# Side-chain changes in a nanobody against a WbuC cupin protein

The target is the cupin fold metalloprotein WbuC cupin domain-containing protein from unclassified Spirochaetota.

Target sequence: MDDYQIISFRTINDLISSAKRSPRLRRNLNLHEPEDVIQRFLNAMTPGTYVRPHRHMNPPTAETFIVLRGRVAVVFFDDFGNITGYQDLGEKCEGKGIDLKPEIWHSVICLKDAVLFEVKQGPYRPETAKEFAEWAPPEDDVKVKDYLRYVIEKIGG

Starting nanobody, numbered sequentially rather than by an antibody scheme: QVQLVESGGGSVQAGGSLRLSCVASGDTFDIKLMGWFRQAPGKEREGVAALITSNGKAYYADSVKGRFTVSLDNAKNTVYLQMNSLKPEDTALYYCAATEDDNVSDLFGGEVDYWGQGTQVTVSA

A model of the two together, with the target as the first chain:
Amino acid sequence: MDDYQIISFRTINDLISSAKRSPRLRRNLNLHEPEDVIQRFLNAMTPGTYVRPHRHMNPPTAETFIVLRGRVAVVFFDDFGNITGYQDLGEKCEGKGIDLKPEIWHSVICLKDAVLFEVKQGPYRPETAKEFAEWAPPEDDVKVKDYLRYVIEKIGG
Amino acid sequence: QVQLVESGGGSVQAGGSLRLSCVASGDTFDIKLMGWFRQAPGKEREGVAALITSNGKAYYADSVKGRFTVSLDNAKNTVYLQMNSLKPEDTALYYCAATEDDNVSDLFGGEVDYWGQGTQVTVSA
């Protein structure tokens, strides 16, 4: 029984490798149990991964993440799916993390193989699943490649 | 990679029961979560039930809680969905899902590595 665990370079490197092999080009690693009141996890992402625009409203849940490796852009949307802004975070960026209000439509674009440390309110409940934007394609939709390209172009990528 | 094959779908009258099975094959040793989704005509796919493969702890959508039971036979790499007290609104194409991720909330949101082909469940009034 360990009192702590280290988030090491090996942890990060192994998780990135796992993300590259993932059908979704990303992989999480929970540091918490579902019952915990504070969810903490690592999220490895590689370019090409698609995070469907979403928000956390039932219940409203704040979310914070810090870029431990690589580079991402957080992209913001209005209720109609128009991009209203973005923030580059991580390597060679002034920003290293972001703290999001619950009601904000957002997505994350991976610009360089990345690992995020994420924190949000728990405990997990099935009825508190992310609210996905109807104006954005589901993850396994054929339109995803074109939509992702559109978003990347809009943020100067 | 991983293949998921569902079986056990069919037609029943309201109040009836069905048991769905999903056999996982291939590189299954890293699968952390397995579960069931359903898609009614004209609707998006929604999470129904899921479990953690290492300890069998189960989670349910509110709409099926108390009526459905998800379980796992690790020796057979098979997840089951026992559906009791079926209602017409349970009519849907039911999909098995699996992921190497360990975040249950992400699974229910449809962040899934592997999908089955689906099996139809039809509940008549």
């Amino acid at each position: 029984m360990d009192d702590y665990q280290i988030i090491s370079f090996r942890t990060i490197n192994d998780l990135i490798s796992s993300a590259k092999r993932s059908p979704r080009l990303r992989r999480n690693l929970n540091l918490h149990e579902p019952e915990d009141v504070i969810q903490r996890f690592l999220n490895a992402m590689t370019p090409g991964t698609y995070v469907r625009p979403h928000r956390h409203m039932n219940p409203p849940t704040a979310e914070t993440f810090i870029v431990l490796r690589g580079r991402v852009a957080v992209v913001f949307f209005d209720d109609f799916g128009n991009i209203t802004g973005y923030q580059d975070l991580g390597e060679k960026c002034e920003g290293k993390g972001i703290d999001l209000k619950p009601e904000i439509w957002h997505s994350v674009i991976c610009l360089k193989d990345a690992v995020l440390f994420e924190v949000k309110q728990g405990p997990y409940r099935p009825e508190t699943a992310k609210e996905f934007a109807e104006w954005a394609p589901p993850e396994d939709d054929v339109k995803v490649k074109d939509y992702l390209r559109y978003v990347i172009e809009k943020i100067g990528g | 990679q991983v293949q998921l094959v569902e079986s056990g779908g069919g037609s029943v009258q309201a109040g009836g029961s069905l048991r769905l099975s999903c056999v996982a094959s291939g590189d299954t040793f890293d699968i952390k979560l397995m579960g069931w989704f359903r898609q009614a005509p004209g609707k998006e796919r929604e999470g129904v039930a899921a479990l953690i493969t290492s300890n069998g702890k189960a989670y349910y959508a509110d709409s099926v809680k108390g009526r459905f039971t998800v379980s796992l036979d690790n020796a057979k790499n098979t997840v089951y969905l026992q559906m009791n007290s079926l209602k017409p609104e349970d009519t849907a194409l039911y999909y098995c899902a699996a992921t190497e991720d360990d975040n249950v909330s992400d699974l229910f949101g449809g962040e899934v590595d592997y999908w089955g082909q689906g099996t139809q469940v039809t509940v008549s009034a």

Every structure and verdict on binding here comes from a prediction of the interface, not a measurement.

## Asp101→Leu, Asp102→Asn and Val112→Pro

Q: The starting nanobody is our first reference, the design to beat. What happens if its CDR3 loop takes Asp101→Leu, Asp102→Asn and Val112→Pro?

A: Computed binding goes down sharply, and the nanobody cannot be placed reliably. In the reference, Asp101 forms salt bridges with target Arg24 and Arg27, Asp102 hydrogen-bonds to target Asn28 and Asn30, and Val112 only grazes the target. Leucine cannot form salt bridges, a plausible cause, but the changes are not separated here.

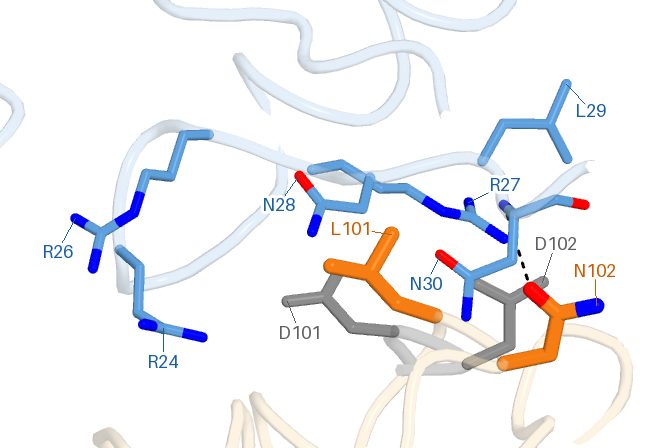
Asp101→Leu and Asp102→Asn, with old side chains gray and new ones orange, beside target Arg24, Arg27, Asn28 and Asn30 in blue. In every panel, a dashed line is a polar contact in that particular model; the discussion ignores those that don't recur across predictions.

## Tyr114→Met

Q: Does Tyr114→Met, at the end of CDR3, make a difference?

A: Predicted binding stays about level, so the reference stands. The tyrosine rests against target Pro23, whereas methionine finds no lasting partner, which suggests that this contact contributes little.

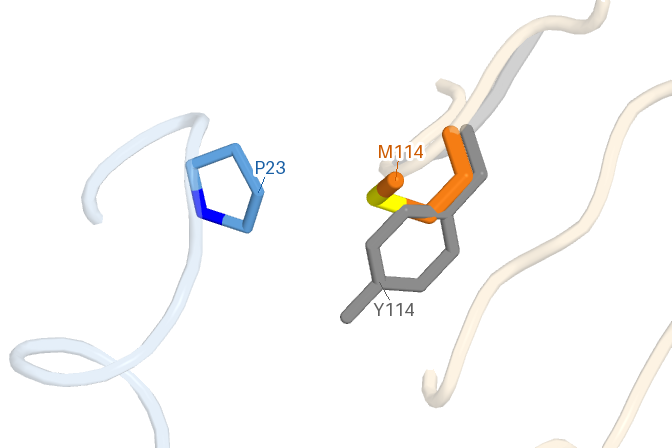
Tyr114→Met beside target Pro23.

## Asp102→Gly

Q: What if Asp102→Gly removes a CDR3 side chain altogether?

A: Computed binding hardly moves, and Asp102 stays. Glycine keeps a backbone hydrogen bond to target Asn30 but gives up the aspartate's other contacts, while binder Tyr59 gains a hydrogen bond to target Glu35. The side chain seems dispensable, unless that new bond masks its loss.

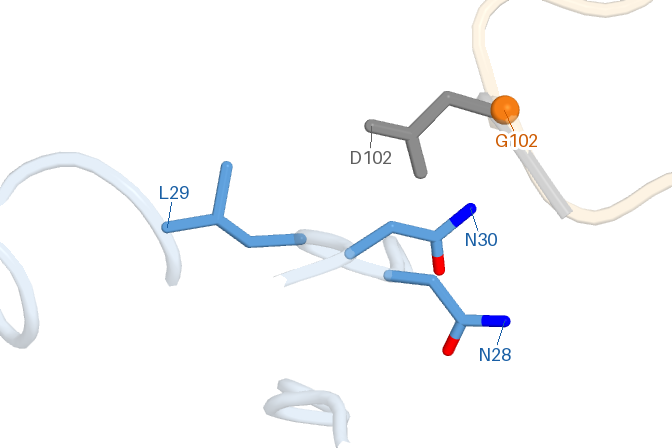
Asp102→Gly with target Asn28, Leu29 and Asn30.

## Tyr59→Glu, Asp101→Glu and Val112→Thr

Q: How does Tyr59→Glu in CDR2 fare alongside Asp101→Glu and Val112→Thr in CDR3?

A: This design is a far poorer predicted binder. It removes the ring that lies against target Pro34 and Tyr124 and lengthens the acid facing the target's arginines. With no trustworthy model of the complex, contacts cannot tell us which change is responsible.

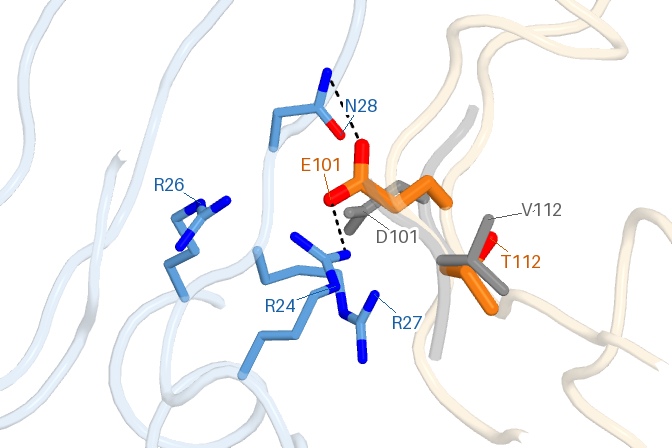
Asp101→Glu and Val112→Thr near target Arg24, Arg26, Arg27 and Asn28.

## Val104→Phe

Q: What does a larger hydrophobic side chain, Val104→Phe, do in CDR3?

A: Predicted binding is much the same, and valine stays. Valine touches target Tyr124; phenylalanine also reaches target Pro34 and adds a backbone hydrogen bond to Tyr124. The extra contacts bring no evident benefit.

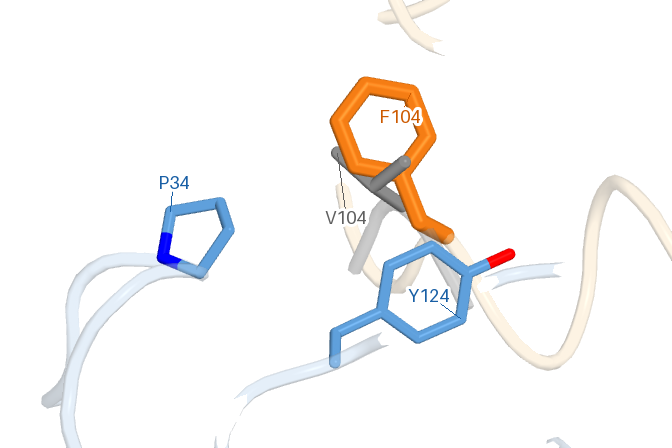
Val104→Phe with target Pro34 and Tyr124.

## Glu100→Gly

Q: Glu100→Gly takes a charge out of CDR3. What do you expect?

A: Computed binding goes up, and this design becomes the reference. The salt bridge to target Arg27 disappears, as does one between framework Glu44 and target Arg52. However, binder Asn103 gains a backbone hydrogen bond to target Asn28, and binder Glu111 settles against target Phe132. Glycine's small size or flexibility may let the loop seat more comfortably.

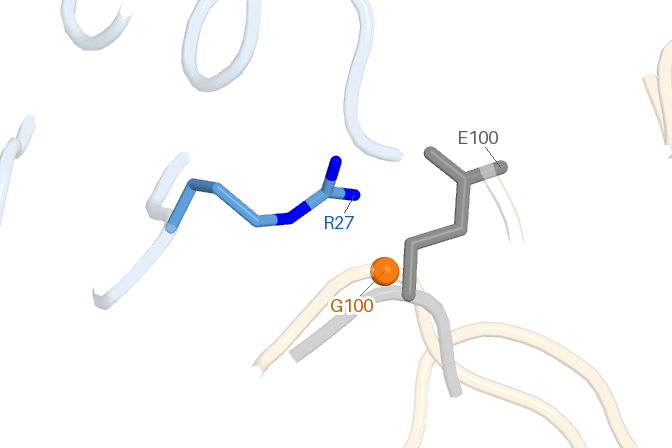
Glu100→Gly beside target Arg27.

## Asp101→Glu

Q: On its own, Asp101→Glu keeps the charge and adds one methylene. Does that matter?

A: Yes, computed binding falls steeply. Glutamate still pairs with target Arg27, but it touches target Arg24 without the salt bridge. Next door, binder Asp102 loses its backbone hydrogen bond to target Asn28 and its packing against Leu29. The site appears to need aspartate's short reach as well as its charge.

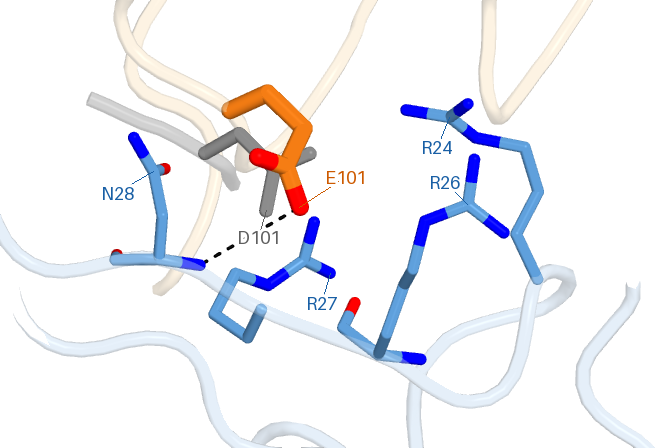
Asp101→Glu among target Arg24, Arg26, Arg27 and Asn28.

## Asn103→Leu

Q: What follows when Asn103→Leu makes a polar CDR3 position hydrophobic?

A: We get a better predicted binder, and the reference now carries Gly100 and Leu103. The backbone hydrogen bond to target Asn28 survives, and leucine adds packing against that residue and target Phe41. An aromatic neighbour probably suits a hydrocarbon better than an amide, which is costly to take out of water.

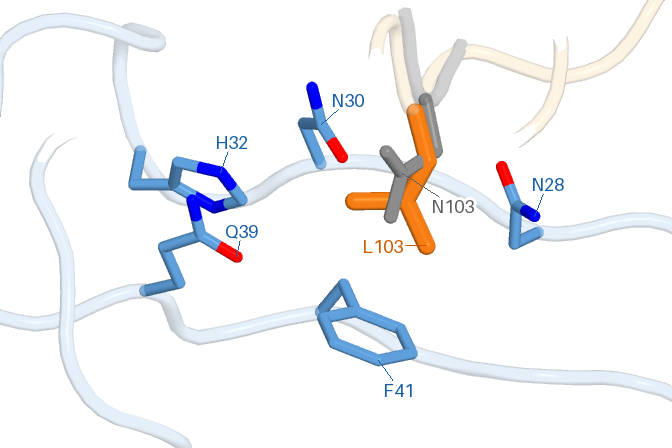
Asn103→Leu with target Asn28, Asn30, His32, Gln39 and Phe41.

## Asp102→Tyr

Q: How does the loop respond to an aromatic ring, Asp102→Tyr?

A: Predicted binding drops a long way. Tyrosine still lies against target Leu29 and Asn30, but the hydrogen bonds to Asn30 are gone. Since glycine is tolerated here in an earlier reference, the likelier trouble is the ring's bulk disturbing the backbone pairing, rather than the missing charge.

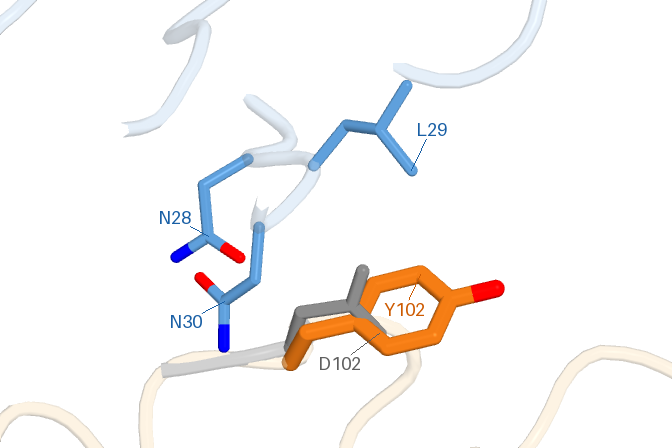
Asp102→Tyr beside target Asn28, Leu29 and Asn30.

## Phe108→Tyr

Q: Phe108→Tyr adds a hydroxyl to CDR3. What is its effect?

A: The design is a poorer predicted binder. Phenylalanine only brushes target Tyr124, whereas tyrosine packs against both Tyr124 and Pro126. These contacts do not explain the decline.

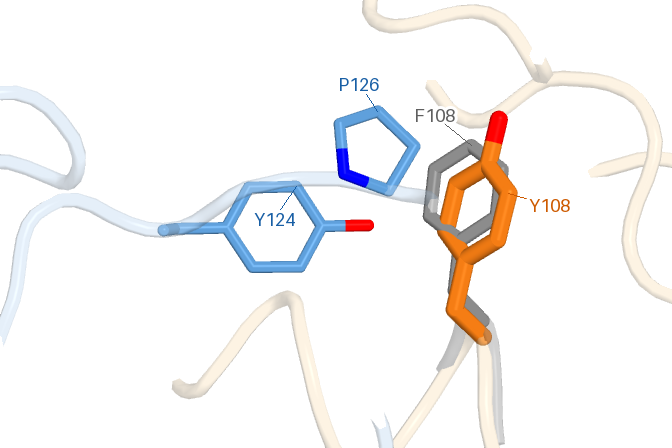
Phe108→Tyr with target Tyr124 and Pro126.

## Asp106→Asn

Q: What if Asp106→Asn keeps a CDR3 residue's shape but removes its charge?

A: Computed binding goes down. Aspartate forms a salt bridge with target Lys130 and a hydrogen bond with target Asn28, while asparagine scarcely engages either. The negative charge seems to be what holds this side chain in place.

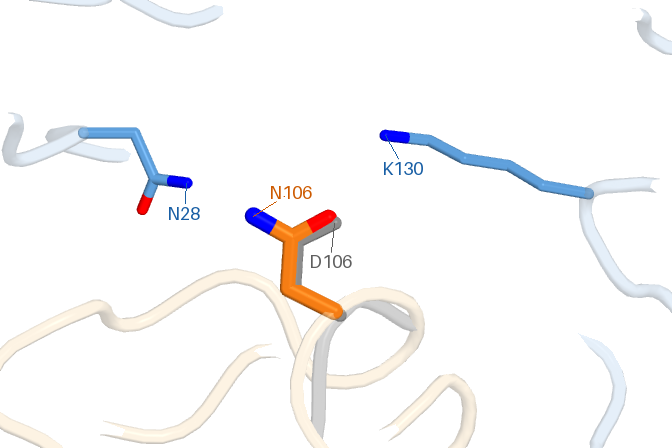
Asp106→Asn near target Asn28 and Lys130.

## Gly100→Tyr

Q: Suppose Gly100→Tyr puts a large side chain where the reference has none. What then?

A: The result is a much poorer predicted binder. Tyrosine presses against target Ser22, Pro23 and Arg27, but binder Asp101 loses its salt bridge to Arg27, and Asp30 in CDR1 loses its own to target Arg21. As glycine also beats glutamate, a sizeable side chain here may obstruct more valuable interactions.

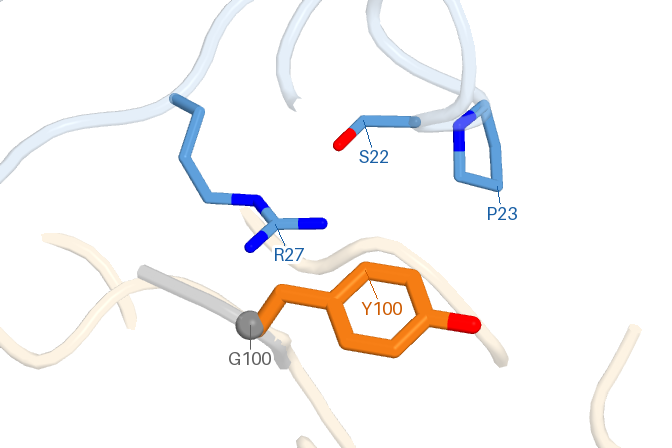
Gly100→Tyr with target Ser22, Pro23 and Arg27.

## Asp101→Glu, Ser105→Gly and Asp113→Gly

Q: What comes of combining Asp101→Glu, Ser105→Gly and Asp113→Gly in CDR3?

A: Computed binding ends up far below the reference. Glu101 bridges only to target Arg24. The glycines give up Ser105's packing against target Tyr124 and Asp113's salt bridges to target Arg24 and Arg27. Asp101→Glu is very damaging alone, so we cannot tell what either glycine costs.

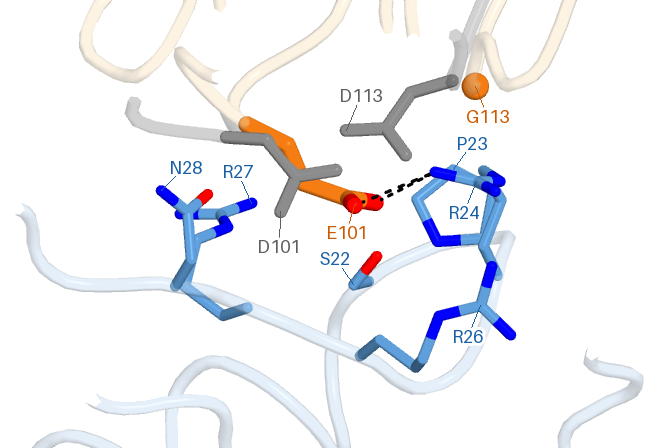
Asp101→Glu and Asp113→Gly near target Pro23, Arg24, Arg27 and Asn28.

## Gly100→Glu, Leu103→Asn and Phe108→Leu

Q: Gly100→Glu and Leu103→Asn restore the starting residues, and Phe108→Leu joins them. Where does that leave us?

A: With a far poorer predicted binder. Glu100 regains its salt bridge to target Arg27, Asn103 lacks leucine's contact with target Phe41, and Leu108 only skims the surface. Undoing the earlier gains could account for the fall, though the share due to Leu108 is unknown.

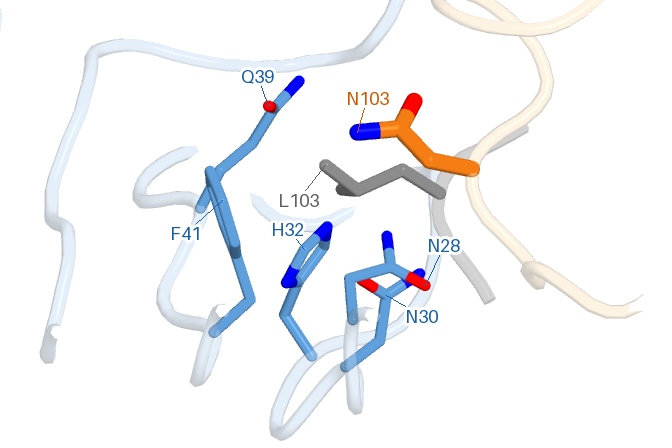
Leu103→Asn with target Asn28, Asn30, His32, Gln39 and Phe41.

## Lys57→Thr

Q: Over in CDR2, what does Lys57→Thr do?

A: Computed binding is essentially unchanged, and lysine stays. Its salt bridge to target Glu35 vanishes, and threonine makes no stable contact in return. That ion pair apparently adds little, as is common when water competes for the charges.

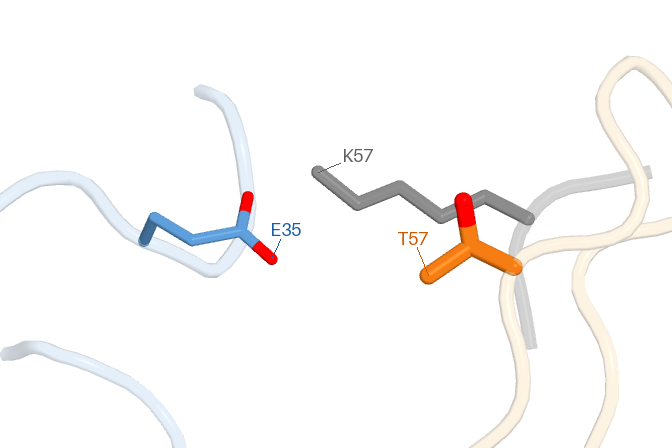
Lys57→Thr beside target Glu35.

## Asp102→Glu, Val104→Leu and Phe108→Met

Q: How do Asp102→Glu, Val104→Leu and Phe108→Met fare together in CDR3?

A: Computed binding goes up, and all three enter the reference. Glu102 preserves the hydrogen bonds to target Asn28 and Asn30. Leu104 reaches target Pro34 as well as Tyr124, while Met108 makes only glancing contact. Binder Leu103 stops packing against target Asn28 but stays on Phe41. It is tempting to credit the Pro34 contact, yet phenylalanine at 104 makes it too without benefit, so the gain belongs to the set.

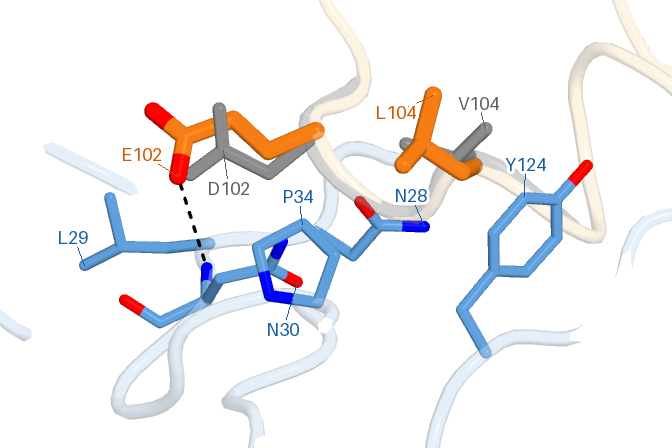
Asp102→Glu and Val104→Leu with target Asn28, Leu29, Asn30, Pro34 and Tyr124.

## Asp106→Lys

Q: What happens when Asp106→Lys reverses a charge?

A: Predicted binding falls heavily. The bonds to target Asn28 and Lys130 are lost, and the lysine sits near the positive charge of target Arg26. A neutral residue here hurts and a positive one hurts more, which points to a need for negative charge.

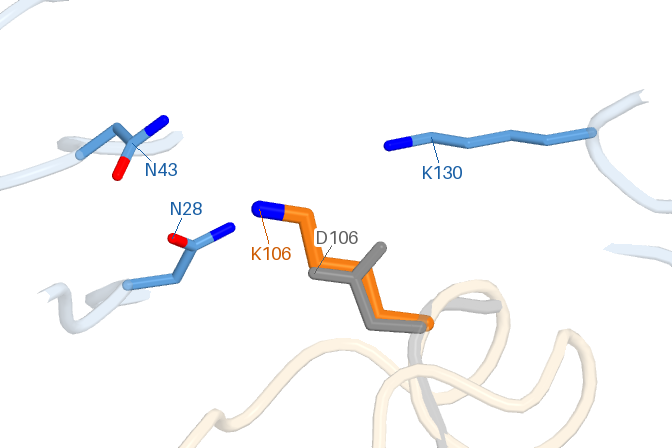
Asp106→Lys near target Asn28, Asn43 and Lys130.

## Glu111→Tyr

Q: And if Glu111→Tyr trades a CDR3 acid for a ring?

A: That makes a poorer predicted binder, so the reference holds. Tyrosine keeps the packing against target Lys130 and Phe132 and removes a like-charge encounter with target Glu139. It forfeits salt bridges to target Arg24, Arg26 and Lys130, which seem to matter more.

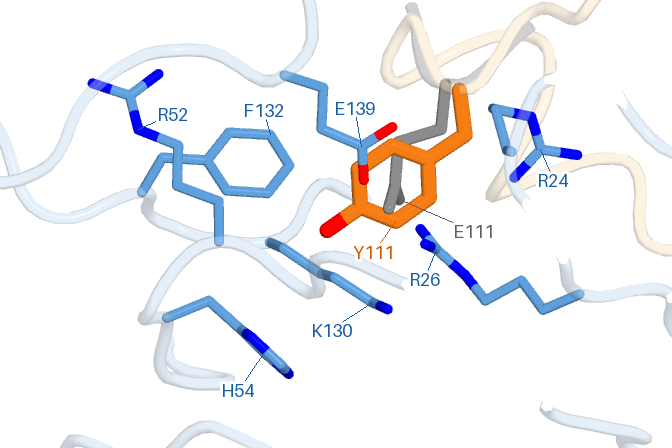
Glu111→Tyr among target Arg24, Arg26, Lys130, Phe132 and Glu139.

## The resulting nanobody

The best design overall carries Glu100→Gly, Asp102→Glu, Asn103→Leu, Val104→Leu and Phe108→Met. It is a far better predicted binder than the start, and its interface is modelled with confidence.

Final sequence: QVQLVESGGGSVQAGGSLRLSCVASGDTFDIKLMGWFRQAPGKEREGVAALITSNGKAYYADSVKGRFTVSLDNAKNTVYLQMNSLKPEDTALYYCAATGDELLSDLMGGEVDYWGQGTQVTVSA

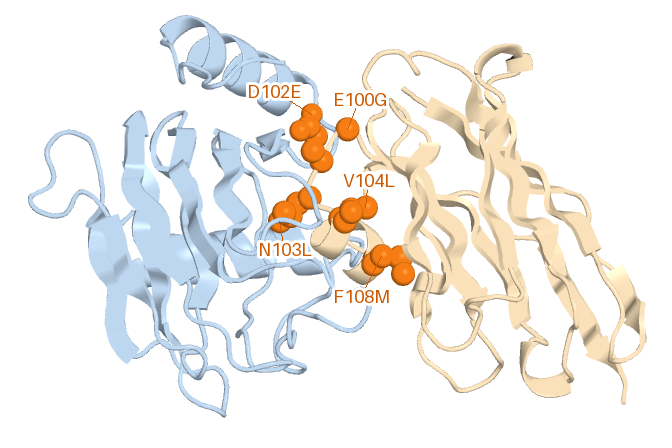
The whole final complex, with the target pale blue, the binder pale orange and the side chains that differ from the start as orange spheres.

## What this target wants from a binder

The predictions favor an acidic CDR3 facing the target's basic patch of Arg24, Arg26, Arg27 and Lys130. Binder position 101 prefers aspartate even over glutamate, and Asp106 and Glu111 outperform the replacements tried. Binder Asp113 joins the same network, although it is never changed alone.

They also favor glycine at binder position 100 and leucine at 103, against target Phe41. Position 102 accepts an acid or glycine, each of which keeps the backbone bonded to target Asn30. Position 104 accommodates hydrophobic side chains of several sizes beside target Tyr124, with Glu102, Leu104 and Met108 supported only as a group. Binder Lys57 and Tyr114 appear to matter less.

The changes to avoid, by these predictions, are a bulky tyrosine at 100 or 102, a longer acid at 101, tyrosine at 108, and loss of negative charge at 106 or 111, especially its reversal at 106.